Q: The target is a tail fiber assembly protein, with this sequence: MREHMNNFKNFAPYTPGEDKRELVDAGVLFLLDENGNDWYECQKLFSECTKVIAYDSNNIVVSITDDASTLWPIGLSVAEVDSLPEDADINGGWVFRNNSVVKRIYSDTELQQQAESKKAALLSHAESVIATLERAVKLNMATDEEREKLEAWERYSVLVYRVDTAKPEWPEEPE

The starting minibinder is: MRRRLHVYVGPILRPATKEEYEEIMSVLSEKQKEILEKYLTAPVELETKSGRIVYILIKEEEQ

Predicted complex (target, then binder):
Amino acid sequence: MREHMNNFKNFAPYTPGEDKRELVDAGVLFLLDENGNDWYECQKLFSECTKVIAYDSNNIVVSITDDASTLWPIGLSVAEVDSLPEDADINGGWVFRNNSVVKRIYSDTELQQQAESKKAALLSHAESVIATLERAVKLNMATDEEREKLEAWERYSVLVYRVDTAKPEWPEEPE
Amino acid sequence: MRRRLHVYVGPILRPATKEEYEEIMSVLSEKQKEILEKYLTAPVELETKSGRIVYILIKEEEQ
């Protein structure tokens, strides 16, 4: 476990003491993490050498920044990390675990939904290729190569249609 | 070097659009303006004339 790496959990709105009354009356907002750390004070604790991330209650990374003042982490947690994977982003594929940003592990249900989406996209693509080639054949304009390509894409389309999305095995796309 | 009005969209800060700027300036009090300019890291909550709640900040542009 790394020492001195800040991780401030579950920021929520709060009303500060009387020394901040004028600010509160003007509409200034204040956040407190679950350990009583004020968000504006937390911003002062982050190193210039680290990246700042925000993550949600499912540990999904939702923001990455070099400047903590750009964050308003209501309902979120904020941590600093030494480094990020080069391909890390905020699109839902990354989680904060063990003081690090790592790839998200999807459930079997999520993996099946991804496979269903891929199957639909592959079928749609195959249909567009087939429709073009069928028209060439129908108009007696197809080359021998186009006729062979049509048969290959039709076979491919049938194989994709039969893919079991719970245990997908994707056929090779024709040339 | 330059100070610009920004808005929060969820947890993320971005510059206000021209339409947002005009909408915000139409309801912004002088006291709120003073605070935003004095405390450059403290967002202010506003209700627009359309009833939307926005969170705003004046932020300096990088170098």
């Amino acid at each position: 476990m790394r020492e001195h790496m800040n991780n401030f959990k579950n920021f929520a709105p709060y009303t500060p003491g009387e020394d901040k009354r004028e600010l509160v009356d003007a509409g200034v907002l204040f956040l407190l993490d679950e350990n009583g750390n004020d968000w504006y004070e937390c911003q002062k604790l982050f190193s210039e050498c680290t990246k700042v991330i925000a993550y949600d209650s499912n540990n999904i990374v939702v923001s990455i920044t070099d400047d903590a003042s750009t964050l308003w982490p209501i309902g979120l947690s904020v941590a600093e990390v030494d480094s990020l994977p080069e391909d890390a982003d905020i699109n839902g594929g990354w989680v904060f675990r063990n003081n690090s940003v790592v790839k998200r592990i999807y459930s079997d249900t999520e993996l099946q939904q991804q496979a269903e989406s891929k199957k639909a996209a592959l079928l749609s693509h195959a249909e567009s290729v087939i429709a073009t080639l069928e028209r060439a054949v129908k108009l007696n304009m197809a080359t021998d190569e186009e006729r062979e390509k049509l048969e290959a894409w039709e076979r491919y389309s049938v194989l994709v249609y039969r893919v079991d999305t719970a245990k997908p095995e994707w056929p090779e796309e024709p040339e | 070097m330059r100070r610009r009005l920004h808005v929060y969209v969820g947890p993320i800060l971005r510059p206000a659009t021209k339409e947002e700027y005009e909408e915000i300036m139409s309801v912004l009090s002088e006291k709120q303006k003073e605070i935003l300019e004095k405390y450059l890291t403290a967002p202010v909550e506003l209700e627009t004339k359309s009833g939307r709640i926005v969170y705003i900040l004046i932020k300096e542009e990088e170098q």

A: All structures and binding outcomes here are predictions from modelled interfaces, not measurements.

Q: What happens with I12N/P43V in the binder?

A: I12, on strand 2, only grazes target S63 and T70. P43, on strand 3, rests against target Y40 and W72 and shares a backbone hydrogen bond with L29. The pair is predicted to improve binding and becomes the parent, the design later mutations build on.

N12 brushes target T70. V43 keeps the L29 and W72 contacts, and its backbone now hydrogen-bonds to Y40, plausibly because valine has the amide hydrogen that proline lacks. Binder A42 and V44 settle against target V28, while binder Y8 loses its contacts. Neither mutation can be credited alone.

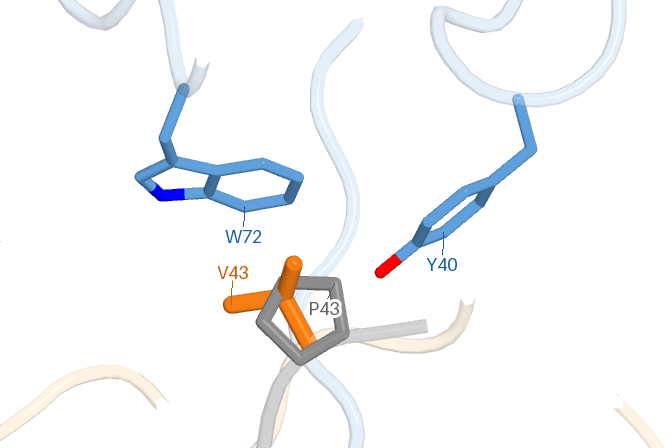
P43V is shown beside target Y40 and W72, with the old side chain gray, the new one orange and target residues blue. Each close-up shows one of several predicted models, with close polar atoms joined by dashes; only those that persist from model to model count as bonds in the text.

Q: What about a charge there, with V43D?

A: V43 lies against target W72 and bonds through its backbone to L29 and Y40. Aspartate is predicted to be very damaging. No reliable bound arrangement emerges, but burying a carboxylate beside aromatic rings is probably costly.

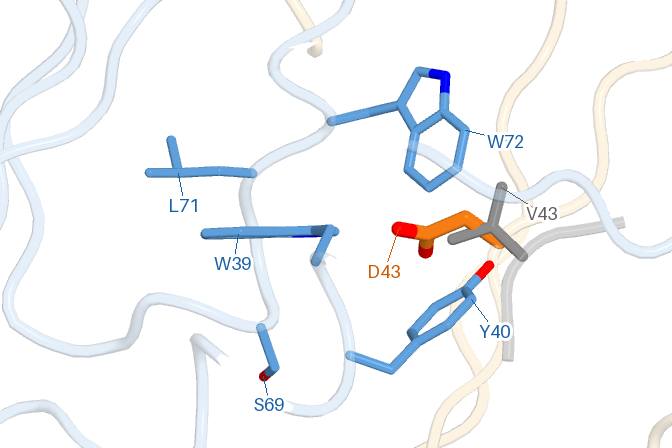
V43D is shown among target W39, Y40, S69, L71 and W72.

Q: How does I35L/K59L fare?

A: I35, on helix 2, touches target E22 and A26. K59, on strand 4, forms a salt bridge with target D67 and a hydrogen bond with S69. This variant ranks far lower than the parent and cannot be placed with confidence. Altered helix packing, the loss of lysine's polar contacts, or both could be responsible.

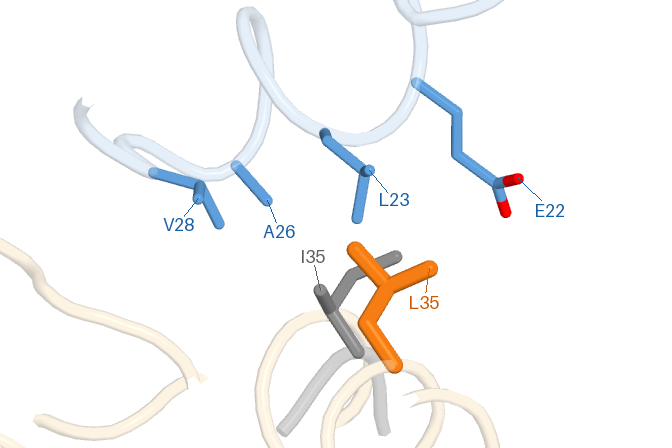
I35L is shown near target E22, L23, A26 and V28.

Q: And V43L?

A: Replacing the valine, with its W72 packing and backbone bonds to target L29 and Y40, is predicted to impair binding. Leucine's contacts are uncertain. Taken with aspartate, this suggests that the site favors a compact, nonpolar, beta-branched side chain, a shape well suited to a strand.

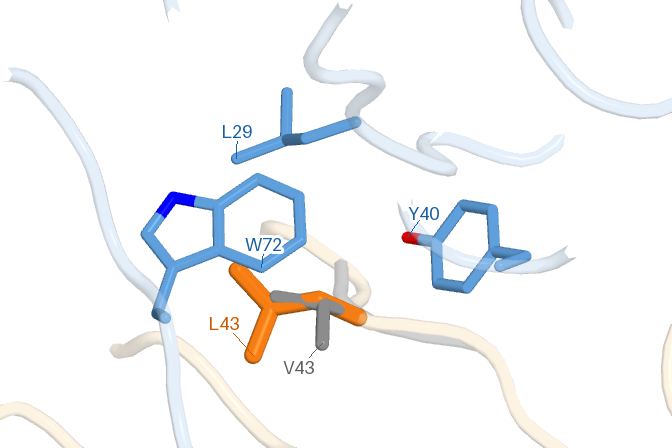
V43L is shown with target L29, Y40 and W72.

Q: What does T41W do?

A: T41 sits in a loop, making only glancing contact with target Y40 and Q43. The variant is predicted to bind much more tightly and becomes the parent. W41 packs against target L23 and Y40, although binder Q32 stops packing on target A26. The broad indole ring likely covers nonpolar surface that threonine cannot reach.

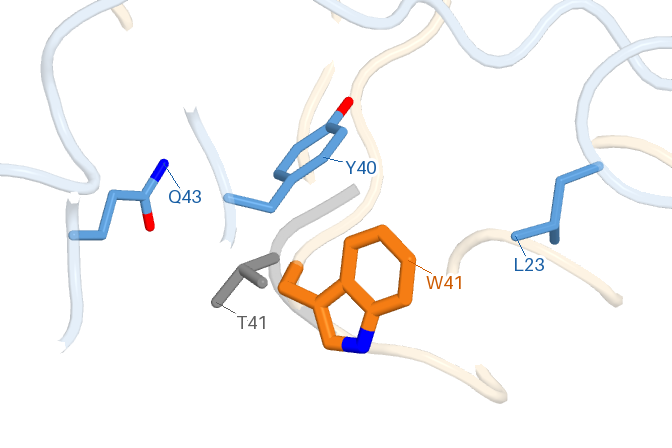
T41W is shown beside target L23, Y40 and Q43.

Q: How about L13P/K59I?

A: L13, on strand 2, lies against target T70 and W72, while K59 makes its polar contacts with target D67 and S69. Together the mutations are predicted to be very harmful. P13 retains only T70, and I59 merely skims that residue. Proline may distort the strand, and isoleucine cannot replace lysine's polar bonds, but their effects are not separated.

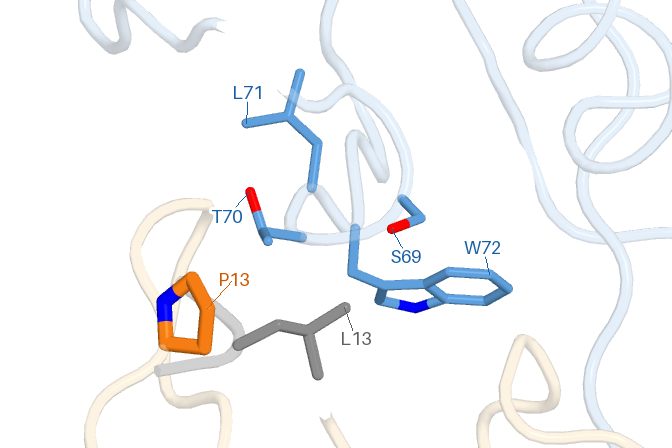
L13P is shown alongside target S69, T70, L71 and W72.

Q: What is the prediction for Y55L?

A: Y55, on strand 4, leans on target L29 and W72. With leucine, the design is predicted to bind far more weakly, and its placement is unreliable. Being hydrophobic is apparently not enough here; the reach and flat face of the ring may matter.

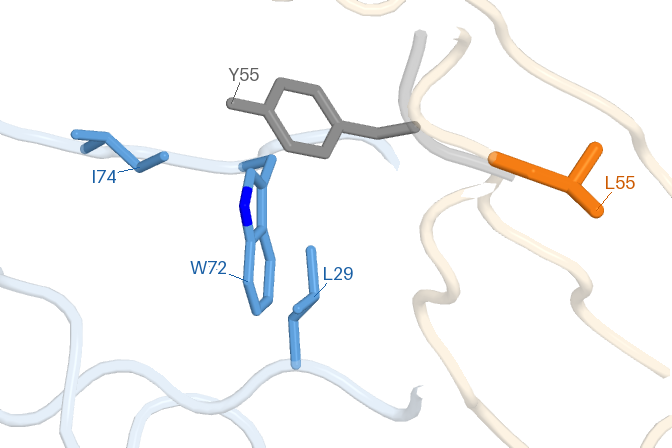
Y55L is shown with target L29, W72 and I74.

Q: What if helix 2 takes I35N?

A: In this parent, I35 contacts target E22, L23 and A26. The variant ranks lower. N35 keeps only A26, binder K31 loses its salt bridge to target E22, and binder Q32 loses its hydrogen bond to the A26 backbone. New polar contacts from binder K38 and Y39 to E22 do not seem to compensate. A small amide probably covers this patch poorly.

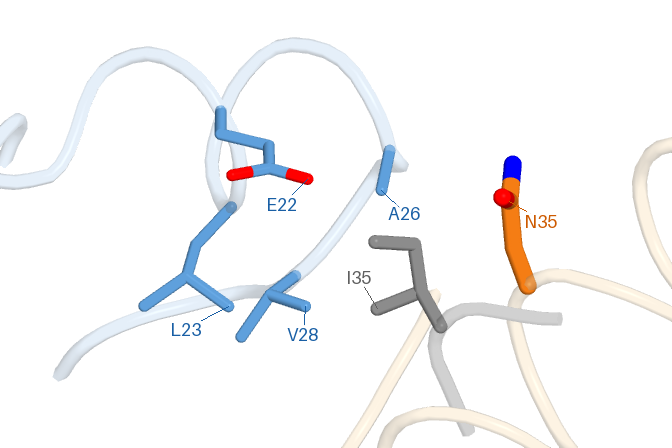
I35N is shown facing target E22, L23, A26 and V28.

Q: And I35F at the same position?

A: Exchanging the isoleucine that meets target E22, L23 and A26 for a ring is predicted to be harmful. F35 reaches target L23, A26 and V28, yet the same bonds from binder K31 and Q32 disappear. That shared loss suggests isoleucine's shape seats the helix where its neighbors can make their polar contacts.

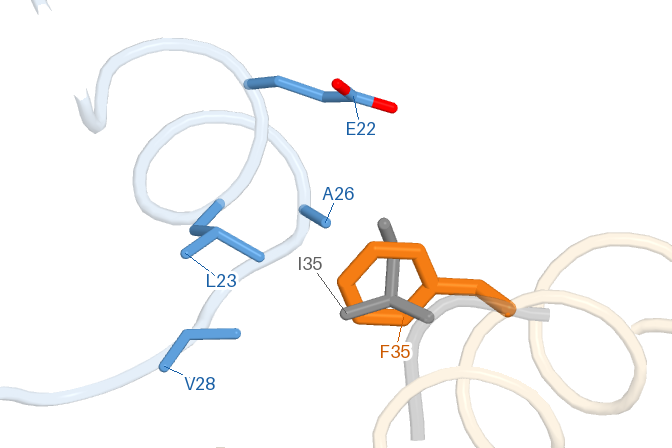
I35F is shown next to target E22, L23, A26 and V28.

Q: Where does Q32M/W41V rank?

A: Q32, on helix 2, hydrogen-bonds to the backbone of target A26, and W41 covers target L23 and Y40. The variant ranks far lower. M32 touches A26 without the hydrogen bond, V41 contacts target S69 instead of its former partners, and binder I35 loses target L23. This fits a need for a large ring at 41, though the change at 32 may contribute.

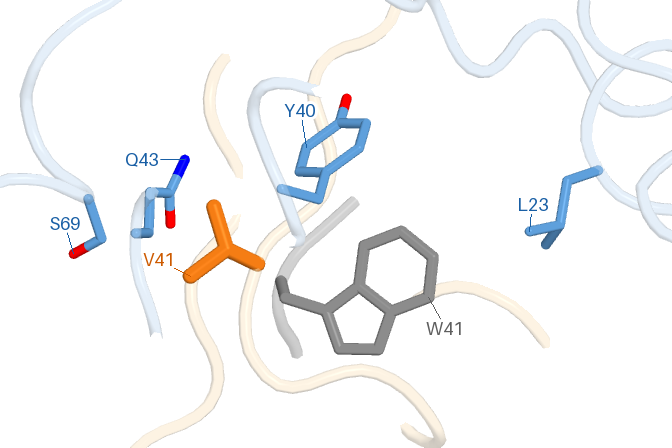
W41V is shown with target L23, Y40, Q43 and S69.

Q: What comes of L13D/E45F?

A: L13 touches target T70 and W72, and E45, on strand 3, rests on target L29. The combination is predicted to impair binding severely and gives no trustworthy complex. Aspartate may be poorly suited beside W72, or phenylalanine may crowd L29, but the cause remains open.

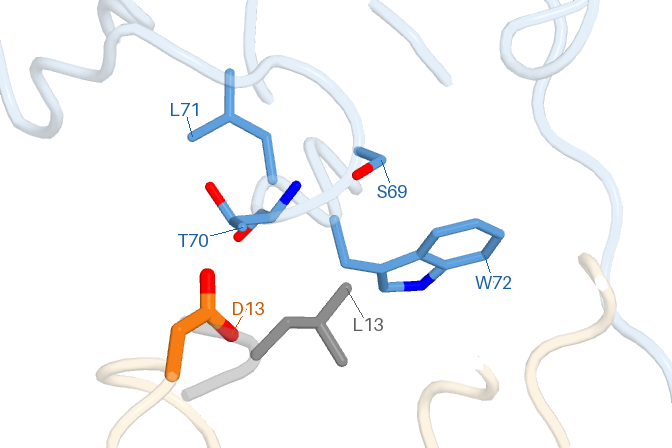
L13D is overlaid on the parent's pose, near target S69, T70, L71 and W72.

Q: And I35R/Y55F?

A: I35 sits against target E22, L23 and A26, and Y55 against target L29 and W72. This pair is predicted to be highly damaging, with no dependable contacts to inspect. A long, charged side chain at the sensitive position 35 is a plausible cause, but removing the tyrosine hydroxyl cannot be assumed harmless.

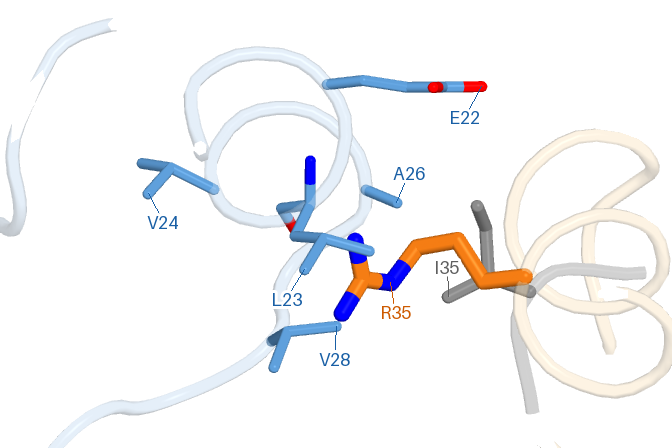
I35R is overlaid on the parent's pose, beside target E22, L23, V24, A26 and V28.

Q: How does L57R compare with the parent?

A: L57, on strand 4, hardly reaches target S69. Arginine is predicted to be advantageous, and this variant becomes the parent. R57 hydrogen-bonds to the S69 backbone, while binder Y8 bonds to the backbone of target T70 and packs against T70 and L71.

In exchange, binder L13 loses target W72, and binder K59 loses its bonds to target D67 and S69, so those contacts appear replaceable. Arginine's long reach and hydrogen-bond donors likely suit an available backbone carbonyl.

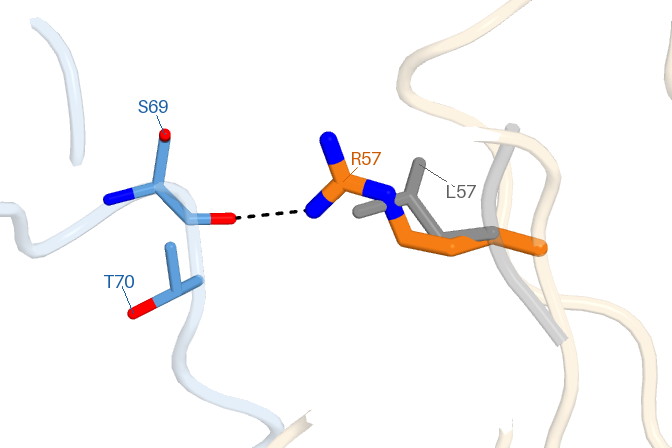
L57R is shown next to target S69 and T70.

Q: What about A42F?

A: A42, in the loop before strand 3, nestles against target V28. Phenylalanine is predicted to weaken binding greatly. F42 touches target L23, V28 and Y40, and some contacts return elsewhere, but binder Y8 loses its hold on target T70 and L71. The added bulk may shift the binder, so more local contact need not mean a better overall fit.

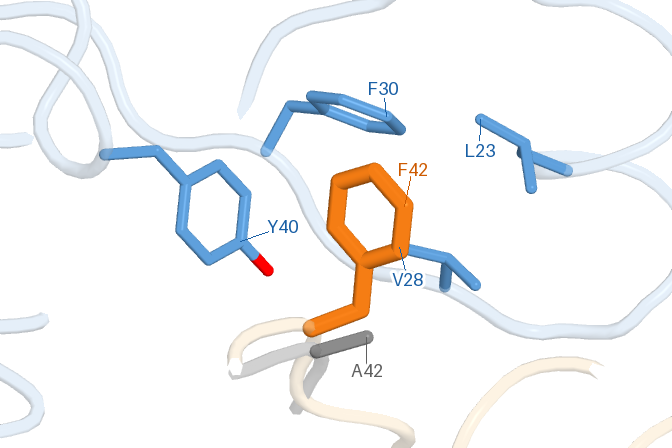
A42F is shown among target L23, V28, F30 and Y40.

Q: What does V44I change?

A: V44, on strand 3, lies over target G27 and V28. Isoleucine is predicted to be tolerated, ranking about level, and the parent stays as it is. I44 keeps the same partners, suggesting that the extra carbon fits but adds little. Binder Y8 loses target T70 and L71, perhaps offset by binder L13 gaining a backbone bond to T70 and packing on target W72, and by K59 regaining target D67.

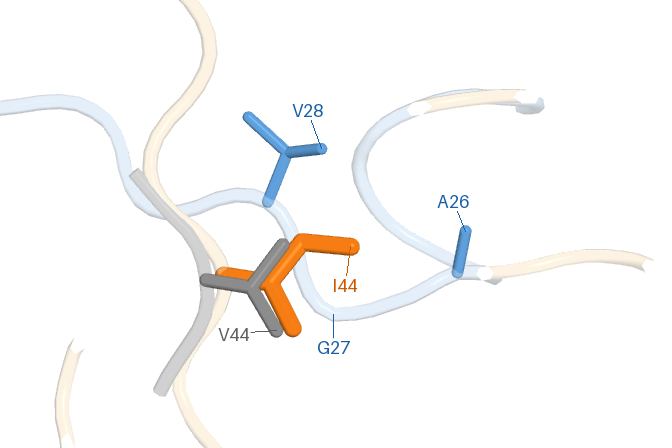
V44I is shown with target A26, G27 and V28.

Q: And A42I?

A: The alanine's only partner is target V28, and isoleucine in its place ranks far lower. I42 still touches just V28. Binder K31, K38 and Y39 gain contacts with the target's helix, while binder Y8 again loses target T70 and L71. As with phenylalanine, the likely explanation is too little room for a larger side chain without moving the binder.

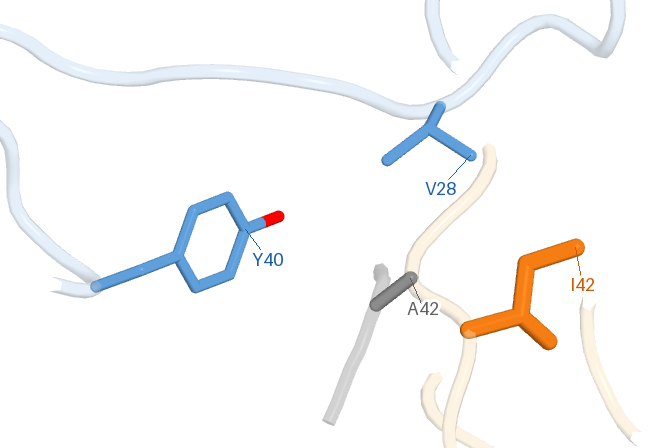
A42I is shown beside target V28 and Y40.

Q: Which design ranks highest overall?

A: The one carrying I12N/T41W/P43V/L57R. It has a confidently modelled interface and is predicted to bind far more tightly than the start. Its sequence is: MRRRLHVYVGPNLRPATKEEYEEIMSVLSEKQKEILEKYLWAVVELETKSGRIVYIRIKEEEQ

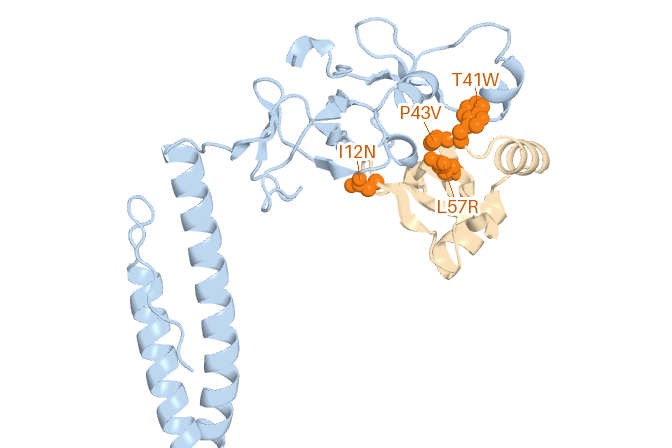
The whole final complex is shown with the target pale blue, the binder pale orange and side chains that differ from the start as orange spheres.

Q: What does this target want from a binder?

A: The predictions favor a strand that pairs with the target's backbone, binder V43 with L29 and binder E45 with G27. Around it, they favor closely fitted nonpolar side chains: alanine at 42 against target V28, valine at 43 against target W72, and valine or isoleucine at 44. Aromatic rings suit the flanks, with tryptophan at 41 over target L23 and Y40, and tyrosine at 55 over target L29, W72 and I74.

On helix 2, they favor isoleucine at 35, supported by polar bonds from binder K31 and Q32 to target E22 and A26. Arginine suits 57, where it reaches the backbone of target S69. Binder Y8, P11 and N12 also engage target T70, W72 and S63, respectively, though their separate contributions are untested.

The predictions argue against extra bulk at 42, aspartate or leucine at 43, asparagine or phenylalanine at 35, and leucine at 55. Changes at 13, 32, 45 and 59 also call for caution, but that evidence comes only from paired mutations.